Researcher: A lone tryptophan sits among the arginines and nonpolar side chains of this site on (d)CMP kinase from Actinomycetes.

The target sequence is: MHVLGPTDPLPRRPVRRVAVAGPAGAGKSTLARTLCERLGVPYVEFESFYLGPGWTVRETWQDDVLQFLDGNVWAIEWQGEQIRERLTARLDVLVWLDHPRALHMTRVVMRTLRRRVGRGSKIAGGNVEGPLRTFFTDPEHIVRLAWRYHPMMRARVRKVIDENRHPDVVVVRLRGQRQVDQWLRGAFDQAAV

The starting minibinder is: MSFKEELMAYLFLALIFRKMAKNSGDDDEDSYERTKEYIKEFLEIMEQYFSPEEMAEVRKLVK

Folding the sequences together gives this model.
């Protein structure tokens, strides 16, 4: 499987079926939404297939995702262990958001801080709840999880590349927002038509 | 742990990650500059909760 950088031209046109891989907090949903806008299709968040009323797991979620993937044009987050292989088999492009670990961790800290202080209000600091306070006592704190999961996602994408079960699928590795923006206005824009 | 102590703890985490970005590779030069920008934003948020005297000491630590 060939791995492209942000300025490498895409080998096949048009690009119509895209997934976005990356750890939580990498910007998968934001990029997937932008891709849907560029492709002229509605954005459907992956989690909406999975979660139902009352925080229940929808029993049909796998079938619903697979039916969605039968469409001709879409962009979606690359997730759902039970369906990930079938998702990969249907892609034109897998976009890999592979931000350097230190930058990724800094982004997660900043997101947590902004949520803690009530983002957009200078007095909102009195309204914040203690995800900051639980960092040292909760092994499931989002910052601790992000540290553990960053190398796991990298390993997962590398495994798909090395196994090469889908040689026609192209992987685009993007590191940092500058490369994401460069790819969107260059290689992707040229291939989406 | 007080709210100010929580903010200091997260600042120390961000400083560790800045050090990692500086040390981890020349091919990630943009990453280091971006972590520095994030830390400046962190300090601006802290100004809402720390006195000017306290912030002067914090800025010494960030250098």
């Amino acid at each position: 499987m060939h791995v492209l950088g942000p300025t490498d031209p895409l080998p096949r046109r048009p690009v119509r079926r895209v997934a976005v891989a990356g750890p939580a907090g990498a910007g998968k949903s934001t990029l997937a939404r932008t891709l849907c806008e560029r492709l002229g299709v509605p954005y459907v968040e992956f989690e909406s297939f999975y979660l139902g009323p009352g925080w229940t797991v929808r029993e049909t979620w796998q079938d619903d995702v697979l039916q969605f993937l039968d469409g001709n044009v879409w962009a979606i987050e690359w997730q759902g262990e039970q369906i990930r292989e079938r998702l990969t088999a249907r892609l034109d492009v897998l976009v890999w958001l592979d931000h350097p670990r230190a930058l990724h961790m800094t982004r997660v800290v900043m997101r947590t801080l902004r949520r803690r202080v009530g983002r957009g209000s200078k007095i909102a600091g009195g309204n914040v709840e203690g995800p900051l306070r639980t960092f040292f006592t909760d092994p499931e704190h989002i910052v601790r999880l992000a540290w553990r999961y960053h190398p796991m996602m990298r390993a997962r994408v590398r495994k798909v590349i090395d196994e090469n079960r889908h040689p026609d699928v192209v992987v685009v590795r993007l590191r940092g927002q500058r490369q994401v923006d460069q790819w969107l206005r260059g290689a992707f824009d040229q291939a989406a038509v | 742990m007080s709210f100010k102590e929580e903010l200091m703890a997260y600042l120390f985490l961000a400083l560790i990650f800045r050090k990692m970005a500086k040390n981890s590779g020349d091919d990630d030069e943009d990453s280091y500059e971006r972590t520095k920008e994030y830390i400046k934003e962190f300090l601006e948020i802290m100004e809402q909760y720390f006195s000017p005297e306290e912030m002067a000491e914090v800025r010494k630590l960030v250098k």

How do they meet?

Modeller: Two binder helices lie against the target helix running from Arg101 to Val117, and the first also reaches that tryptophan, Trp147. All structures and binding outcomes here are computed, not measured. Residues numbered 100 or above are the target's, and the lower numbers we discuss are the binder's. Each candidate is compared with the template, the best design so far.

Researcher: In the binder's first helix, Phe17 rests against Met105, Val109 and Trp147, while Ala21 grazes Ala102. What do Phe17→Ile and Ala21→Met do together?

Modeller: Computed binding goes down sharply, and no reliable bound arrangement emerges. Losing the ring or crowding position 21 could be responsible.

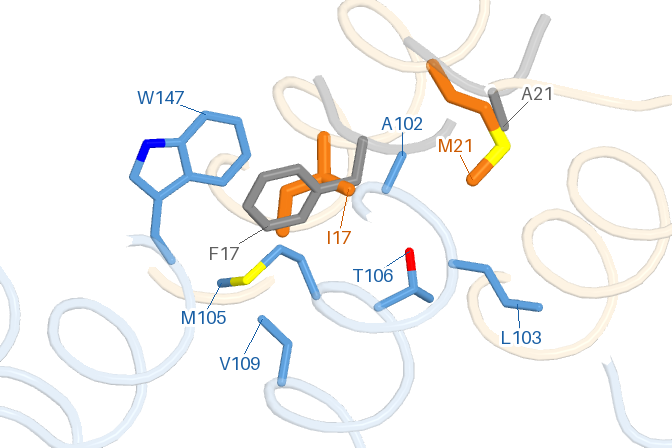
Phe17→Ile and Ala21→Met near target Ala102, Met105 and Trp147, with old side chains gray, new ones orange and target residues blue. Throughout, dashed lines are the polar contacts of just the one model drawn; the text counts only contacts that most of the models share.

Researcher: Thr35, in the second helix, touches target Leu103 and Thr106. What about Thr35→Ile?

Modeller: That is predicted to be helpful, and this candidate becomes the template. Isoleucine keeps both contacts and adds Ala102, which Phe17 now reaches too. A larger side chain without the hydroxyl probably suits this mostly nonpolar patch.

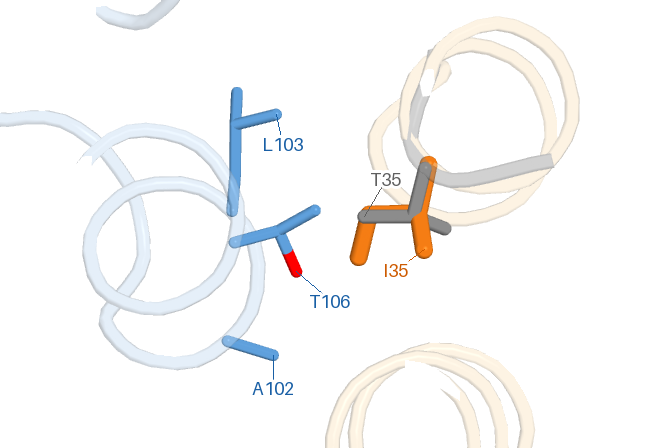
Thr35→Ile beside target Ala102, Leu103 and Thr106.

Researcher: Further along, Glu41 lies against target Met110 and forms a salt bridge with Arg114. How does Glu41→His fare?

Modeller: It is expected to reduce affinity, so glutamate stays. Histidine only brushes those residues, and Phe3 loses target Arg116, although Leu13 gains Val109. The missing charge pair is the likely cost.

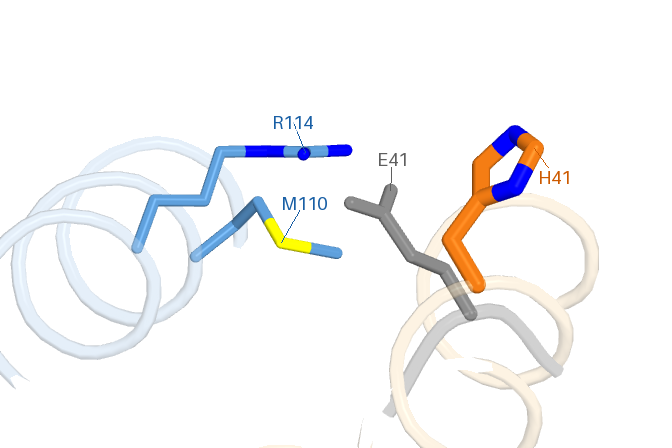
Glu41→His with target Met110 and Arg114.

Researcher: And Ser51→Thr, in a binder loop with no lasting target contact?

Modeller: Computed binding hardly moves, and the template stands. Threonine also makes no steady contact, presumably lying too far away.

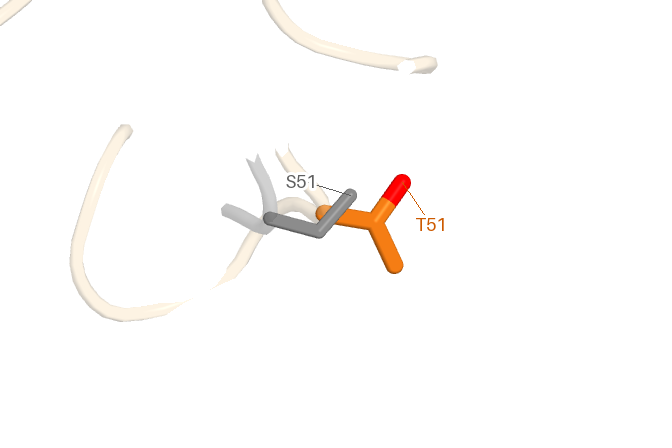
Ser51→Thr, with no target residue near enough to show.

Researcher: In the second helix, Ser31 grazes Pro100 and Leu103, while Tyr38 spans Leu103, Thr106, Arg107 and Met110. What follows from Ser31→Leu with Tyr38→Gln?

Modeller: The pair is predicted to be very harmful, and the binder cannot be placed with confidence. Removing tyrosine's broad surface is a plausible cause, but leucine may contribute.

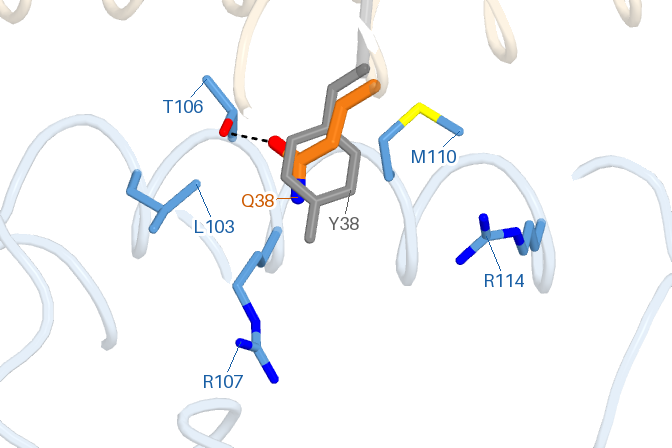
Tyr38→Gln among target Leu103, Thr106, Arg107 and Met110.

Researcher: Phe17 currently touches target Ala102, Met105, Val109 and Trp147. What does Phe17→Met do alone?

Modeller: Computed binding goes down. Methionine retains only Ala102 and Met105, while Tyr10 loses Thr112 and Met20 loses Ala102. A flexible chain seems to fill this space less well than a flat ring.

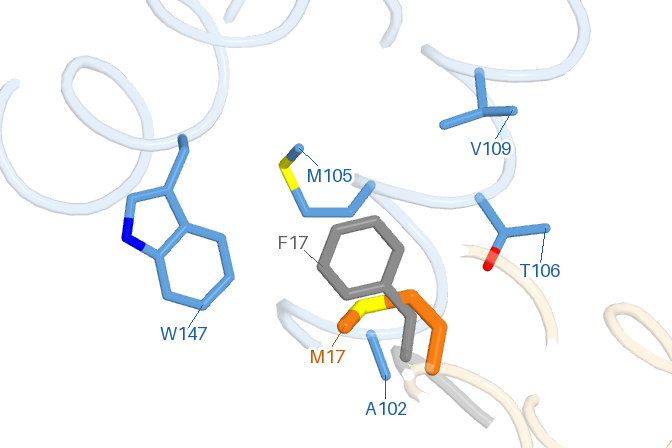
Phe17→Met near target Ala102, Met105, Val109 and Trp147.

Researcher: Tyr10, in the first helix, meets target Thr112 and Leu132. How about Tyr10→Leu?

Modeller: It is predicted to be harmless, but is not carried forward. Leucine keeps those neighbours and adds Val109 and Leu113, suggesting that nonpolar bulk suffices here.

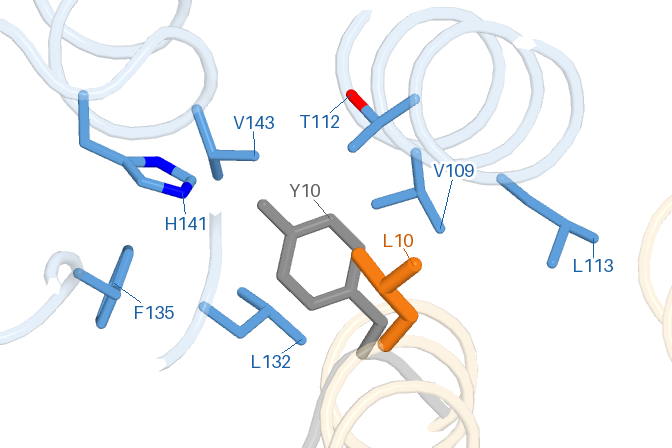
Tyr10→Leu among target Val109, Thr112, Leu113 and Leu132.

Researcher: Asp27, in the loop between the helices, has no steady contact, and Arg34, in the second helix, skims Leu103, Gln177 and Arg178. What of Asp27→Glu with Arg34→Glu?

Modeller: Together they are expected to enhance affinity greatly, and both enter the template. Glu27 touches Pro100 and Ala102 and hydrogen bonds to the backbone of Arg101 and Ala102. Glu34 lies against Leu103 and Gln177, bonds to the latter's backbone and forms a salt bridge with Arg107. Binder Asp26 also gains a salt bridge with Arg154 and hydrogen bonds with Arg101 and Arg175. Swapping positive charge for negative probably suits this arginine-rich surface, though neither substitution is isolated.

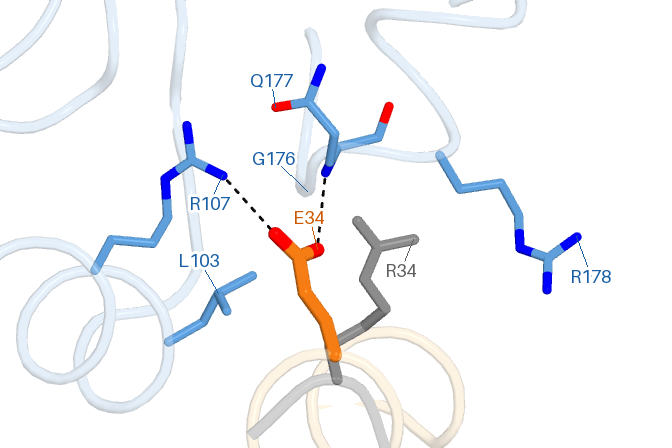
Arg34→Glu beside target Leu103, Arg107, Gln177 and Arg178.

Researcher: Ile35 sits against target Ala102, Leu103 and Thr106. What happens with Ile35→Asn?

Modeller: Computed binding goes down steeply. Asparagine touches and hydrogen bonds to Thr106 but gives up Ala102 and Leu103. The bond apparently cannot repay the lost nonpolar contact and the cost of taking an amide out of water.

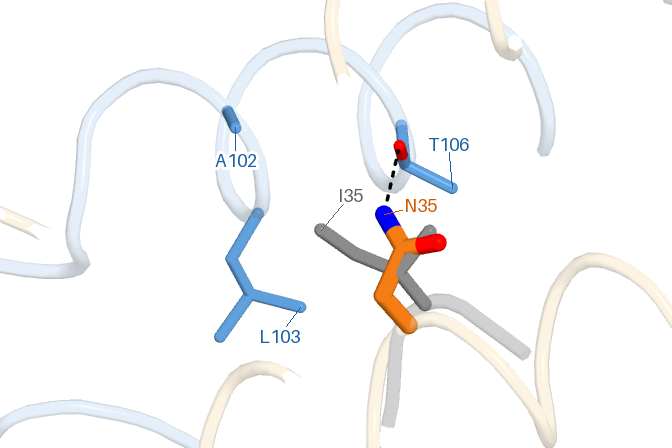
Ile35→Asn with target Ala102, Leu103 and Thr106.

Researcher: Loop residue Asp26 touches Pro100, bonds to Arg101's backbone and pairs with Arg154 and Arg175. Suppose Asp26→Trp comes with Ile35→Met, at the patch we just discussed?

Modeller: That candidate is expected to reduce affinity greatly. Met35 keeps isoleucine's neighbours, but Trp26 merely leans on Arg101, and Glu27 loses its bonds to the target backbone. This points to the disrupted loop, without clearing methionine.

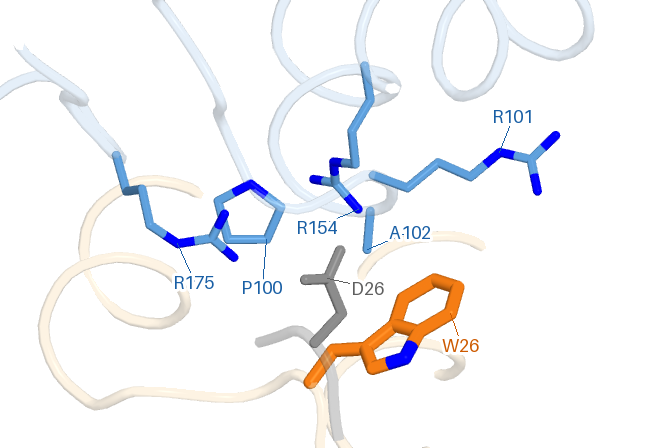
Asp26→Trp near target Pro100, Arg101, Arg154 and Arg175.

Researcher: Take the same aspartate, along with Phe17, which now contacts Met105 and Val109. What do Asp26→Asn and Phe17→Lys give?

Modeller: A large drop in computed binding, with no dependable placement. Neutralising a partner of the target's arginines and putting charge on a nonpolar patch could each be costly.

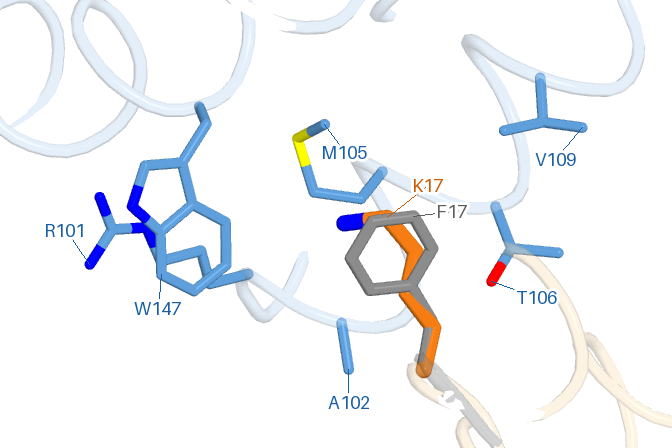
Phe17→Lys overlaid on the template's pose, near target Met105, Val109 and Trp147.

Researcher: Leu13, in the first helix, only brushes target Val109 and Val143. And Leu13→Phe?

Modeller: Predicted affinity is about the same, so leucine stays. The ring reaches Pro139, Glu140 and Val143, and these contacts do not explain why nothing is gained.

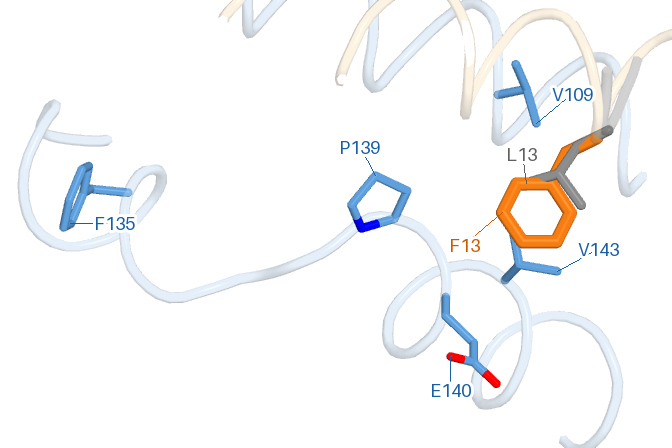
Leu13→Phe beside target Pro139, Glu140 and Val143.

Researcher: Glu41 meets Met110 and Arg114, and its neighbour Phe42 covers Met110 and Leu113. How do Glu41→Gln and Phe42→Lys fare?

Modeller: They are predicted to be severely harmful, leaving no trustworthy model of the complex. The pair removes an acid and puts positive charge at a hydrophobic contact, and either might account for it.

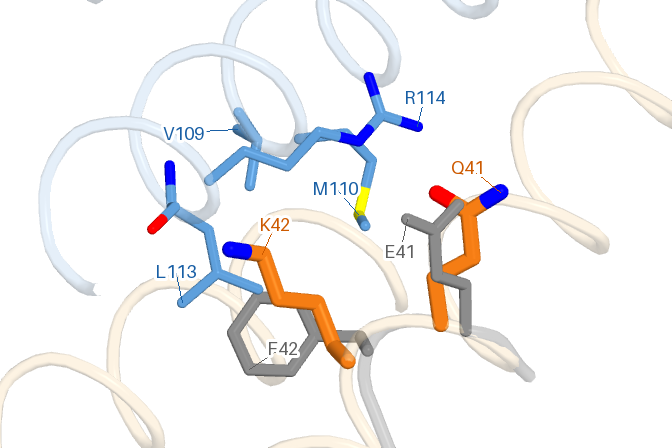
Glu41→Gln and Phe42→Lys overlaid on the template's pose, near target Met110, Leu113 and Arg114.

Researcher: Tyr10 now touches just Thr112, and Ile35 still meets Ala102, Leu103 and Thr106. What about Tyr10→Leu with Ile35→Val?

Modeller: Computed binding stays level, and the template is unchanged. Leu10 contacts Val109, Thr112 and Leu113, while Val35 keeps Leu103 and Thr106. Binder Phe3 and Leu7 gain contacts, and Glu34 loses its bridge to Arg107. The gains and losses may cancel.

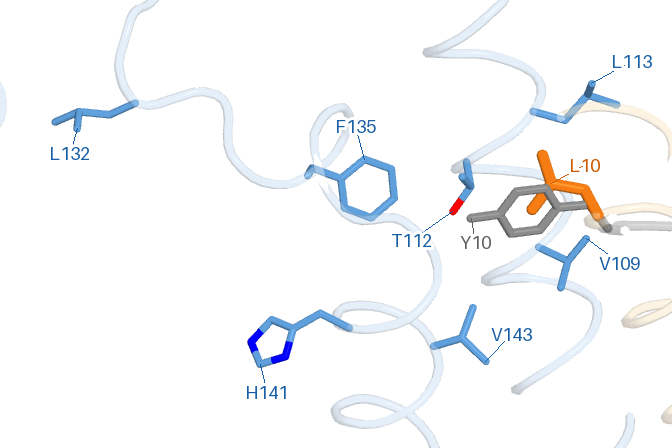
Tyr10→Leu with target Val109, Thr112 and Leu113.

Researcher: Glu34 engages target Leu103, Arg107 and Gln177, and Glu41 engages Met110 and Arg114. What comes of Glu34→Thr with Glu41→Tyr?

Modeller: Expected affinity falls a long way. Thr34 keeps only Leu103, Tyr41 keeps only Met110, and Asp26 loses its hold on Pro100 and Arg101. Removing two acids that face arginines probably hurts, though their shares are unknown.

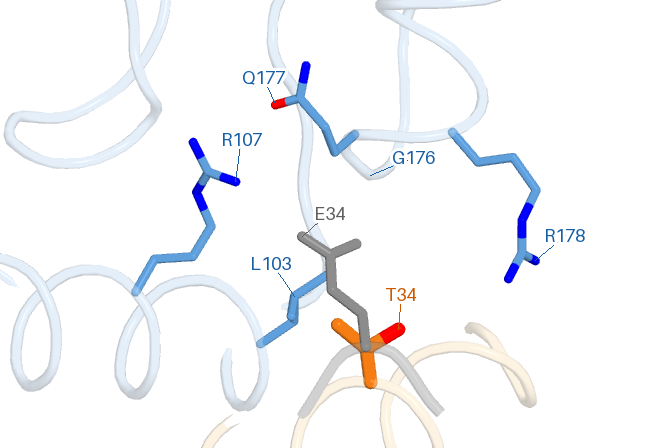
Glu34→Thr near target Leu103, Arg107 and Gln177.

Researcher: Met20, in the first helix, rests on target Trp147. What does Met20→Val do?

Modeller: The substitution is predicted to be harmless, though it is not adopted. Valine touches Ala102 instead, and Phe3 gains Val117, so this tryptophan contact appears replaceable.

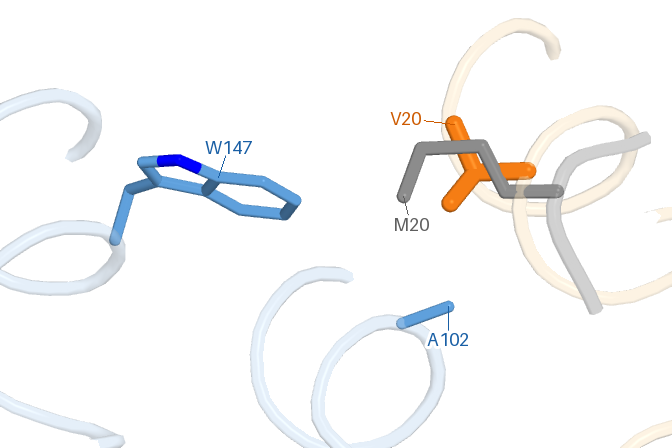
Met20→Val with target Ala102 and Trp147.

Researcher: Glu27 touches Pro100 and Ala102 and bonds to the target backbone. How does Glu27→Ile compare?

Modeller: There is little change in computed binding, and glutamate stays. Isoleucine touches only Pro100, and Asp26 loses its Pro100 and Arg101 contacts. Those backbone bonds seem dispensable, hinting that Glu34 matters more in the earlier paired gain.

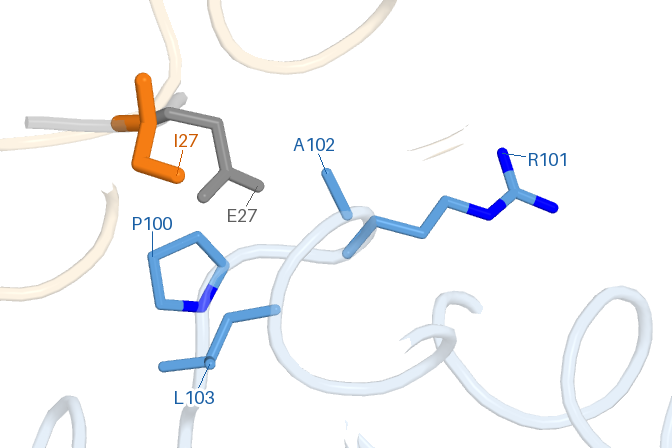
Glu27→Ile beside target Pro100, Arg101 and Ala102.

Researcher: And Phe17→Val, where the ring lies against target Met105 and Val109?

Modeller: It is predicted to be harmful. Valine touches Ala102 and Met105 but misses Val109, as methionine does, which suggests the ring's reach matters. Glu34 also trades its Arg107 bridge for contacts with Gly176 and Arg178.

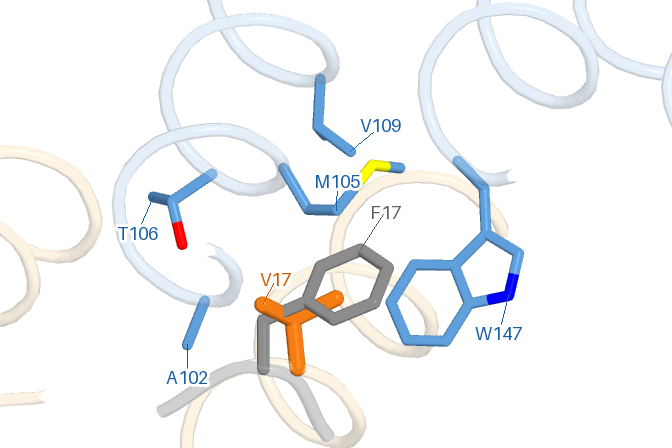
Phe17→Val near target Ala102, Met105 and Val109.

Researcher: Which design comes out best overall?

Modeller: The one carrying Asp27→Glu, Arg34→Glu and Thr35→Ile. Its computed binding is far better than the starting design's, and its interface is confidently modelled.

Its sequence is: MSFKEELMAYLFLALIFRKMAKNSGDEDEDSYEEIKEYIKEFLEIMEQYFSPEEMAEVRKLVK

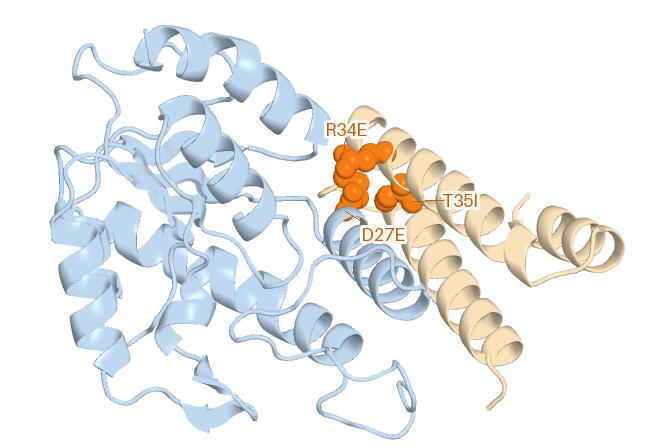
The final complex, with the target pale blue, the binder pale orange and the substituted side chains as orange spheres.

Researcher: So what does this target want from a binder?

Modeller: The predictions favor a hydrophobic face bordered by acids. They prefer phenylalanine at binder position 17, against target Met105 and Val109, and a branched nonpolar residue at 35, against Leu103 and Thr106. Aromatic Tyr38 and Phe42 cover the surface around target Met110, although their importance is inferred from paired substitutions.

Around that face, they favor Glu41 opposite Arg114 and, again on paired evidence, Glu34 near Arg107 and Gln177, and Asp26 near Arg154 and Arg175. Positions 10, 13, 20, 27 and 51 tolerate the alternatives tried, and extra contacts there need not improve computed binding. The predictions argue against losing the ring at 17, placing an amide at 35, putting lysine in the hydrophobic face, or removing the acids at 26, 34 and 41.